The target is an exo-alpha-sialidase from a Planctomycetota bacterium, possibly just one domain of it.

Target sequence: MVELADGRLMLNMRNYNRQHTCRAVAFSADGGLTWTPVSYDPVLPEPVCQASIRRYSLDDPNRPGSKNRILFSNPADPKQRTKMTLRLSEDEGKTWPRAKVLWPGPSVYSCLAVLPDGTVLCLYERGEKHPYERISLARIPADQLEK

Starting minibinder: GLLSAEEIRRRAGRSAEELIEKLSGGDEVDVPNPLYDPDDEDEESEEAEFVREALFRIADALILEALAAGGDPREAVRKAERLVRRGRRFLRRH

Here is the predicted structure of the unmutated complex.
Amino acid sequence: MVELADGRLMLNMRNYNRQHTCRAVAFSADGGLTWTPVSYDPVLPEPVCQASIRRYSLDDPNRPGSKNRILFSNPADPKQRTKMTLRLSEDEGKTWPRAKVLWPGPSVYSCLAVLPDGTVLCLYERGEKHPYERISLARIPADQLEK
Amino acid sequence: GLLSAEEIRRRAGRSAEELIEKLSGGDEVDVPNPLYDPDDEDEESEEAEFVREALFRIADALILEALAAGGDPREAVRKAERLVRRGRRFLRRH
Repeated sequence: MVELADGRLMLNMRNYNRQHTCRAVAFSADGGLTWTPVSYDPVLPEPVCQASIRRYSLDDPNRPGSKNRILFSNPADPKQRTKMTLRLSEDEGKTWPRAKVLWPGPSVYSCLAVLPDGTVLCLYERGEKHPYERISLARIPADQLEK
Repeated sequence: GLLSAEEIRRRAGRSAEELIEKLSGGDEVDVPNPLYDPDDEDEESEEAEFVREALFRIADALILEALAAGGDPREAVRKAERLVRRGRRFLRRH
């Protein structure tokens, strides 16, 4: 779950309804008391698996060049737990135009952190034959997020 | 088998220390997953996935907190123990 710049909450959920092999999304404008109906985001394919979403930055009028940015990571496949992918949104999750494949093979759970210097850490599970074989920690400097 | 909270904390702490030490040299590092057992038939079960999710979230919070803050791994392990207790109560409800 992430708080949007407009104060709403967004849930981005694993989706058990396989008519849509992508993330399920809902919003709350009242601090989580009520939620919109579930919608589906076809830009975010997912294989019924945990994913991570985190605020990267907020637009700050005192910091030139600052932007609203949100990070997302999951196995970016509609059926299999594979292809761990980090994505960036600059429009509060409406689109995810930037994507970086961290691991093309078996992969499953992930977690995101943002260091004070803007470096992103992604801790995730991956393997060659099985997605749980290893824990990997990727470090993505801020200037790599712009590519 | 189920792992005790002490064993989980010990494994998470060792993995955190190893990843922190390795990361100084590169952009991505990895270690054996201390929760992975290729001989465990239940590794893909709903119960095993639930336990794995809880353990991964706790180990992840400790590793990333230690790296982000430049913190003491021993303090990170103590925080993990508290989160494991809290996380298990939450997961039993859900």

All structures and binding outcomes here are computed predictions, with no measured affinities behind them.

The first step was Val31Glu in the binder's strand, where valine's backbone hydrogen-bonded to target Ile135. It scored below the starting design, which remained the current lead. No reliable bound structure emerged; a charge beside hydrophobic Ile135 may have disturbed the strand pairing.

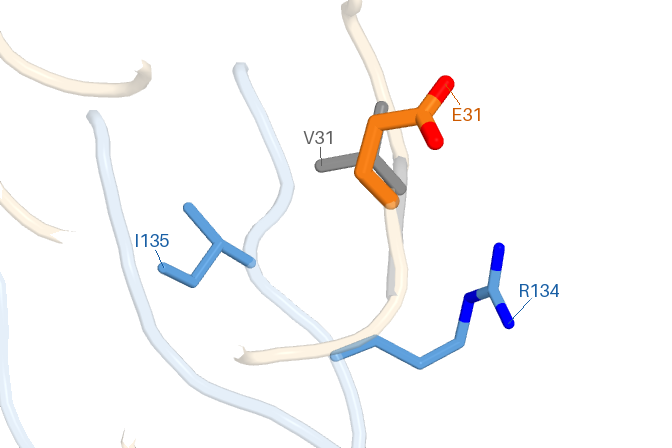
Val31Glu by Arg134 and Ile135, with the old side chain gray, the new one orange and target residues blue. Here and below, any dashes link polar atoms that lie close in one sampled model; some don't hold up in repeat predictions, and the text doesn't count them.

Next came Glu44Lys/Leu67Arg. The binder's loop glutamate grazed target Tyr132, while Leu67, in its second helix, lay against Leu121 and Leu137. The pair ranked worse. Its placement was uncertain, though arginine plausibly fitted poorly between those leucines.

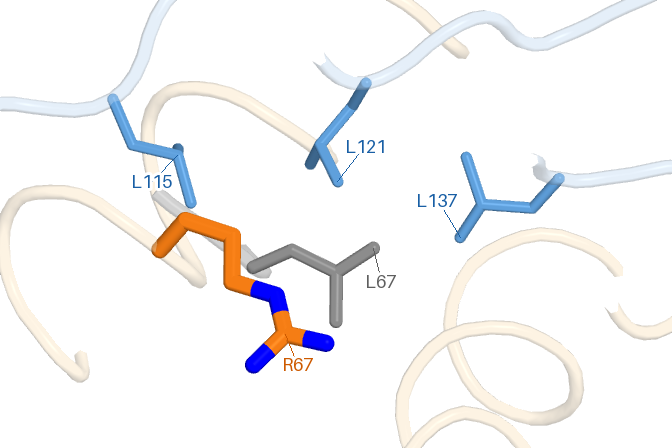
Leu67Arg near target Leu115, Leu121 and Leu137.

Glu28Tyr replaced a strand residue that hydrogen-bonded to target Tyr124 and Ser136, touched Ala138 and formed a salt bridge with Arg126. This was predicted to impair binding. Without a trustworthy model, I can only infer that a bulky, neutral ring could not reproduce the carboxylate's interactions.

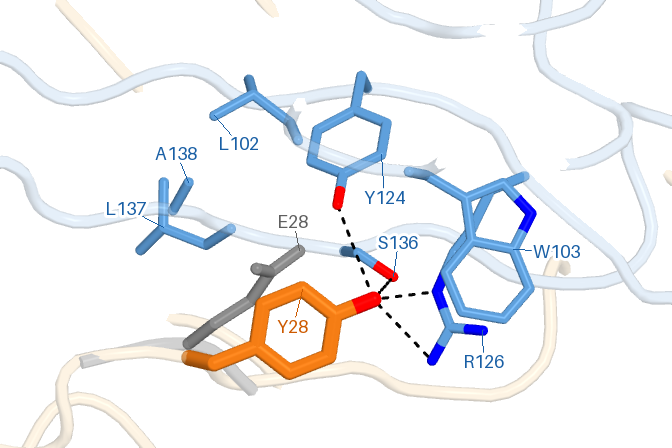
Glu28Tyr with target Tyr124, Arg126, Ser136 and their neighbors.

In Leu23Met/Val29Thr/Pro34Lys/Glu49Gln, the old residues met the target in different ways: Leu23 touched Leu137, Val29's backbone bonded to Ser136 and Leu137, Pro34 rested on Ile135, and Glu49 paired with Arg14 and Arg81. The combination scored below the current lead and could not be placed reliably. Losing Glu49's charge was one possible cause among several.

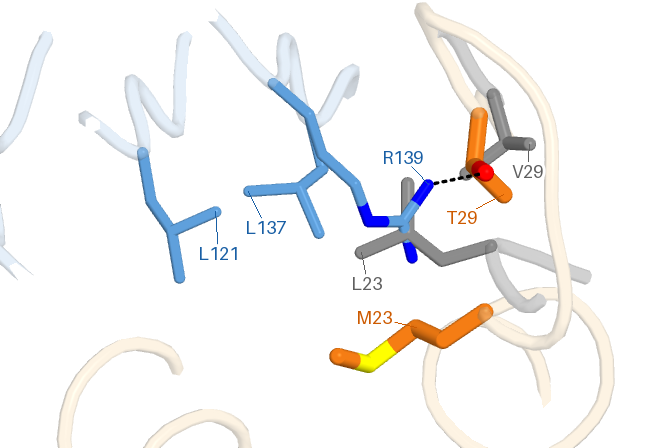
Val29Thr and Leu23Met near target Leu121, Leu137 and Arg139.

Leu23Tyr/Glu28Pro/Glu53Leu/Leu64Ile revisited binder positions 23 and 28. It also changed two second-helix residues: Glu53, which paired with target Arg14 and touched Tyr109, and Leu64, which sat on Cys111 and Ala113. It ranked worse, with no dependable complex. Proline lacks both a carboxylate and a backbone NH, making it a suspect in this strand, but it was not tested alone.

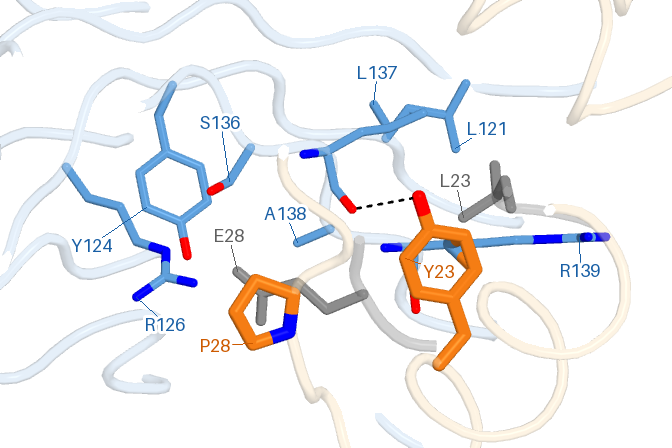
Glu28Pro and Leu23Tyr beside target Tyr124, Arg126 and Ser136 through Arg139.

The following step, Leu19Phe/Pro32Ile, altered a first-helix contact with target Leu137 and a strand contact with Arg134. Predicted binding suffered. The model was too uncertain to tell whether the larger ring or the loss of proline's rigidity mattered.

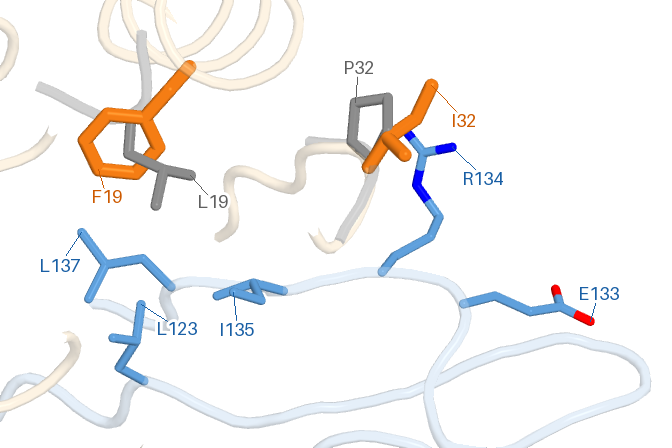
Leu19Phe and Pro32Ile near target Arg134, Ile135 and Leu137.

Glu43Ala shortened a binder loop residue that only brushed target Tyr132. It scored above the starting design and became the current lead. Alanine settled against the ring, probably because a methyl group can approach without the cost of shedding water from a charge. Elsewhere, Pro34 left Ile135 and Glu53 lost its salt bridge to Arg14.

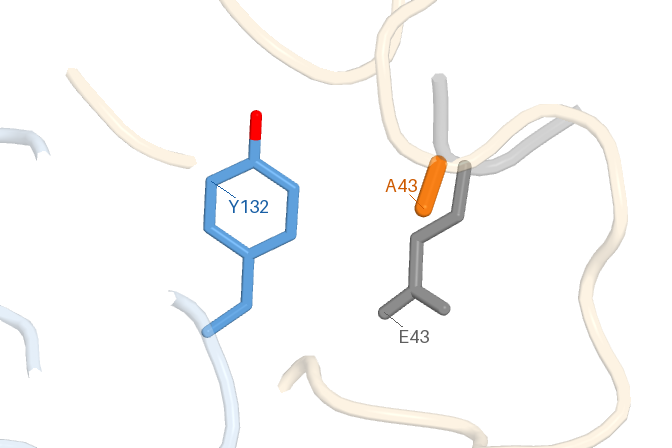
Glu43Ala beside target Tyr132.

Asp30Thr changed a strand residue that formed salt bridges with target Arg126 and Arg134 and touched Ser136. It ranked far worse and was dropped. Threonine hydrogen-bonded to Ser136, but the salt bridges and the Arg126 contact disappeared, as did the bonds from binder Glu28 and Val29 to Ser136. Those losses may have loosened the strand in this background.

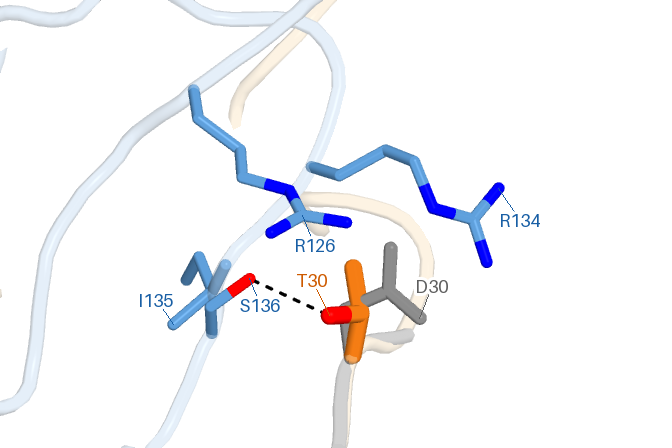
Asp30Thr among target Arg126, Arg134, Ile135 and Ser136.

Phe56Leu trimmed a second-helix residue that spanned target Tyr109 through Cys111, Leu123 through Glu125, and Ile135. The mutation was predicted to improve binding and was kept. Leucine gave up Tyr124 and Glu125, while binder Tyr36 gained a hydrogen bond to His130 and Ala68 reached Pro116. A smaller hydrophobic group perhaps let the helix seat more comfortably.

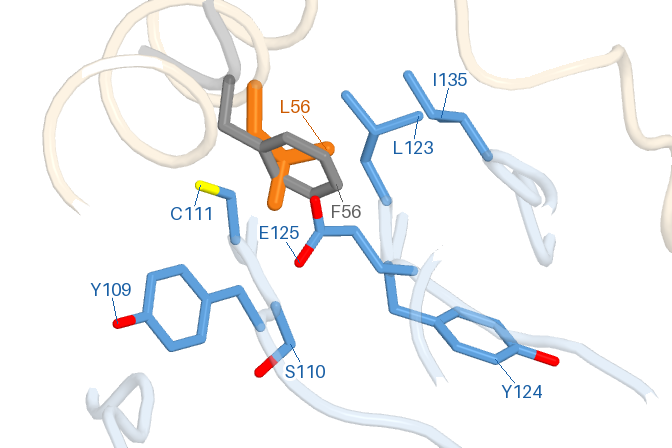
Phe56Leu with target Tyr109, Cys111, Leu123 and nearby residues.

Asp30Thr was then tried on this new lead, where the aspartate still paired with target Arg126 and Arg134. It scored about level and was not adopted. The salt bridges and neighboring Ser136 bonds vanished again, but threonine stayed against Arg126 and binder Glu28 packed against Ser136. The contacts did not fully explain the contrast; the aspartate's value apparently depended on the rest of the binder.

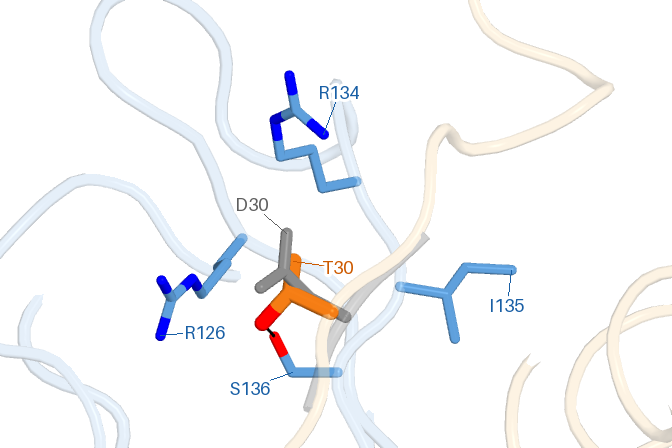
Asp30Thr beside target Arg126, Arg134 and Ser136.

Asp60Val/Leu64Arg changed successive turns of the second helix, which touched target Cys111 and Ala113 respectively. Together they ranked better and became the current lead. Val60 lay against Ala113 and Leu123, while Arg64 stretched along Ala113, Val114 and Leu115 and hydrogen-bonded to Val114's backbone. Taking a charge off a nonpolar patch and adding a backbone bond could each have helped.

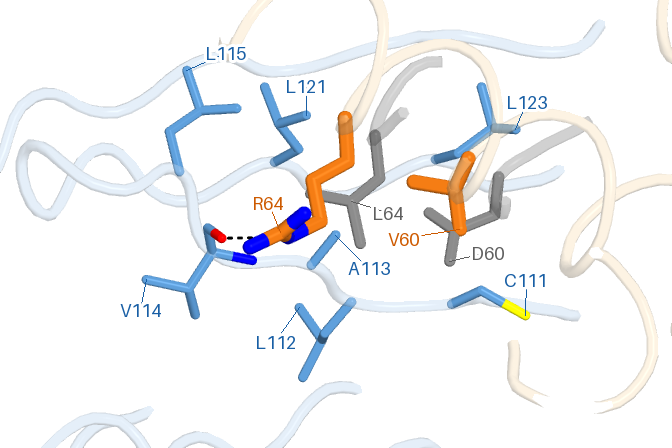
Leu64Arg and Asp60Val over target Cys111 through Leu115, Leu121 and Leu123.

Asp30Ser/Glu53Arg/Val60Ile/Arg64Gln reworked both of those positions, along with Asp30's salt bridges and Glu53, now hydrogen-bonded to target Gln50. The ranking hardly moved, so the lead stood. Ser30 hydrogen-bonded to both target arginines, Arg53 touched Gln50 and Tyr109, Ile60 covered more nonpolar surface, and Gln64 kept the Val114 bond. These looked like workable substitutes, although gains and losses could have canceled.

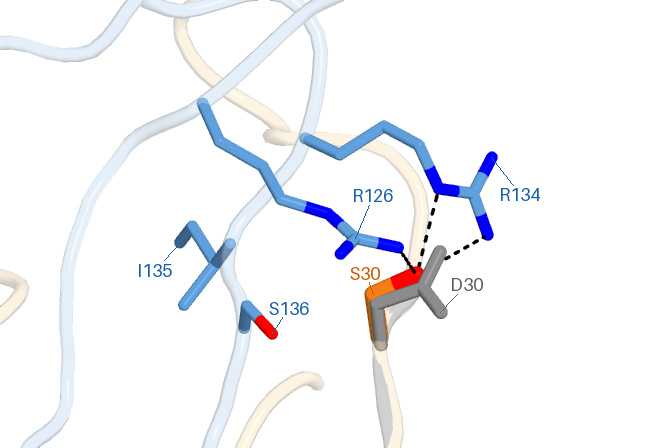
Asp30Ser near target Arg126, Arg134 and Ser136.

Glu53Asp shortened the binder side chain bonded to target Gln50. It scored much like the current lead and was not kept. Aspartate preserved that bond and touched Tyr109, suggesting that either length would do.

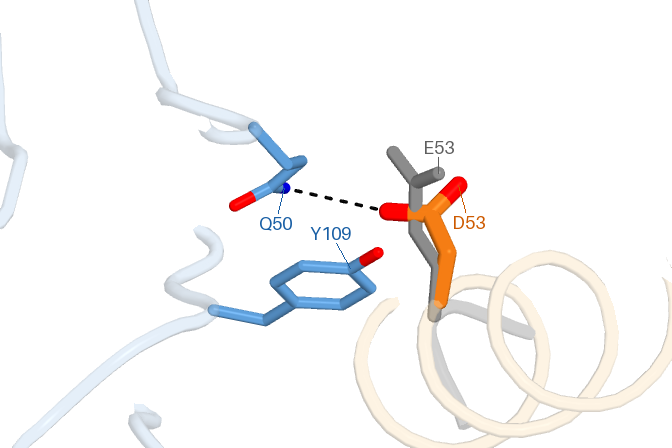
Glu53Asp with target Gln50 and Tyr109.

Glu44Asp shortened a loop residue that by now just skimmed target Arg81. Predicted binding was essentially unchanged, and the lead stayed. Aspartate formed a salt bridge with Arg81, but such a pair on a loop may gain little over being in water.

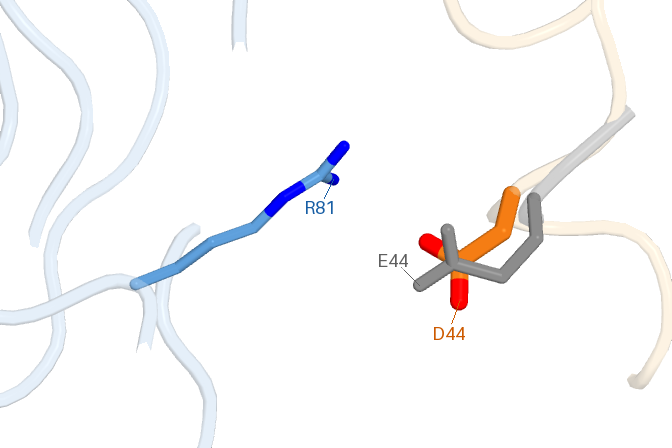
Glu44Asp beside target Arg81.

Then came Ala5Lys/Gly26Lys/Asn33His/Leu55Phe. Binder Ala5 had no lasting target contact, Gly26's backbone bonded to Arg139, and Leu55 hardly reached Ile135. Loop residue Asn33 hydrogen-bonded to Glu125 and the backbones of Tyr132 and Glu133, and touched Arg134 and Ile135. The set scored above the current lead and replaced it. Lys5 remained clear of the target and Lys26 kept the backbone bond. His33 traded the Tyr132 bond for packing against Tyr132 and Glu125, while Phe55 covered Ile135 as Leu56 left it. The added rings were plausible contributors, but no mutation was isolated.

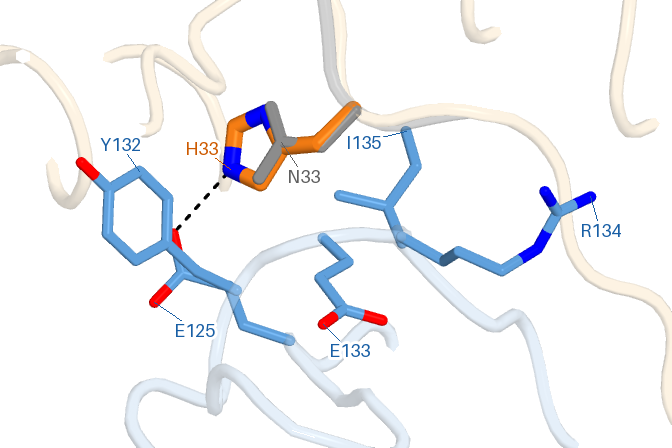
Asn33His with target Glu125 and Tyr132 through Ile135.

Lys22Glu/Gly25Gln/Glu53Asp/Arg64Tyr changed a lysine near the like-charged target Arg134, a glycine whose backbone bonded to Arg139, a glutamate now only lightly engaged, and the arginine bonded to Val114. It ranked worse and was discarded. Glu22 and Gln25 made no stable contacts, Asp53 bonded to Gln50, and Tyr64 lay on Val114 through Pro116 without a hydrogen bond. Binder Leu19 and Leu23 also lost their target contacts. Those losses and the missing backbone bonds probably outweighed any relief of charge repulsion.

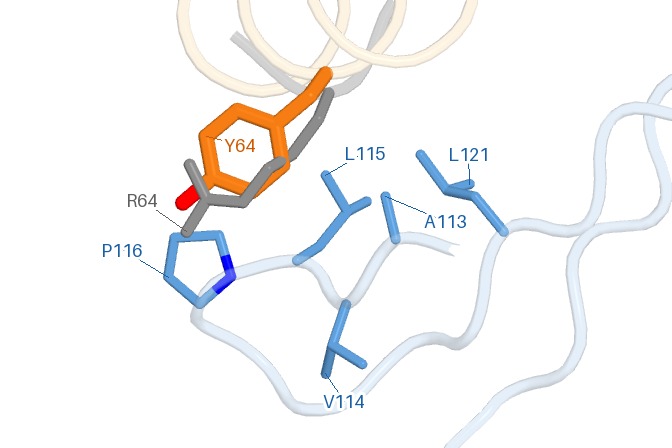
Arg64Tyr near target Ala113 through Pro116 and Leu121.

The best design overall carried Ala5Lys/Gly26Lys/Asn33His/Glu43Ala/Leu55Phe/Phe56Leu/Asp60Val/Leu64Arg. It ranked far better than the start, with a confidently modelled interface.

Its sequence: GLLSKEEIRRRAGRSAEELIEKLSGKDEVDVPHPLYDPDDEDAESEEAEFVREAFLRIAVALIREALAAGGDPREAVRKAERLVRRGRRFLRRH

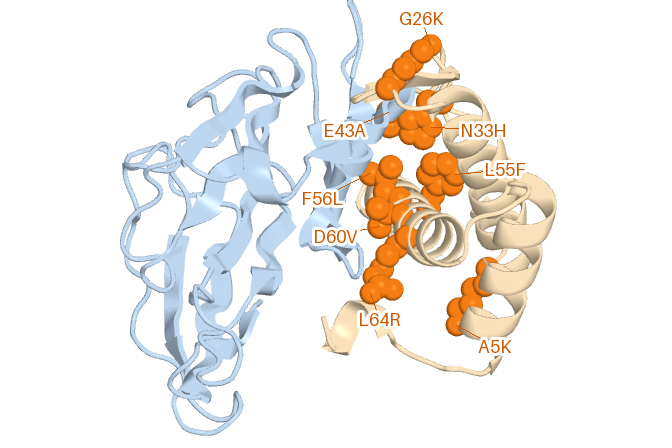
The final complex, with the target pale blue, the binder pale orange and mutated side chains as orange spheres.

The predictions favored a binder whose residues 27 to 33 pair, backbone to backbone, with target Glu133 through Arg139. Keep Glu28 for Tyr124 and Ser136, and a nonpolar residue at 31 beside Ile135. Asp30 was the safest partner for Arg126 and Arg134, though small polar replacements passed in later backgrounds. In the loop, the preferred design had histidine at 33 bonding to Glu125 and alanine at 43 against Tyr132.

On the second helix, the models favored leucine over phenylalanine at 56, and supported valine or isoleucine at 60 over Cys111, Ala113 and Leu123. The best design also had Phe55 on Ile135, Leu67 on Leu121 and a long hydrogen-bond donor at 64 reaching Val114's backbone. Avoid a charge at 31 and tyrosine at 28. Proline at 28, tyrosine at 64 and arginine at 67 also deserve caution, although each lost only in combination. Shortening the acids at 44 and 53 offered no predicted gain.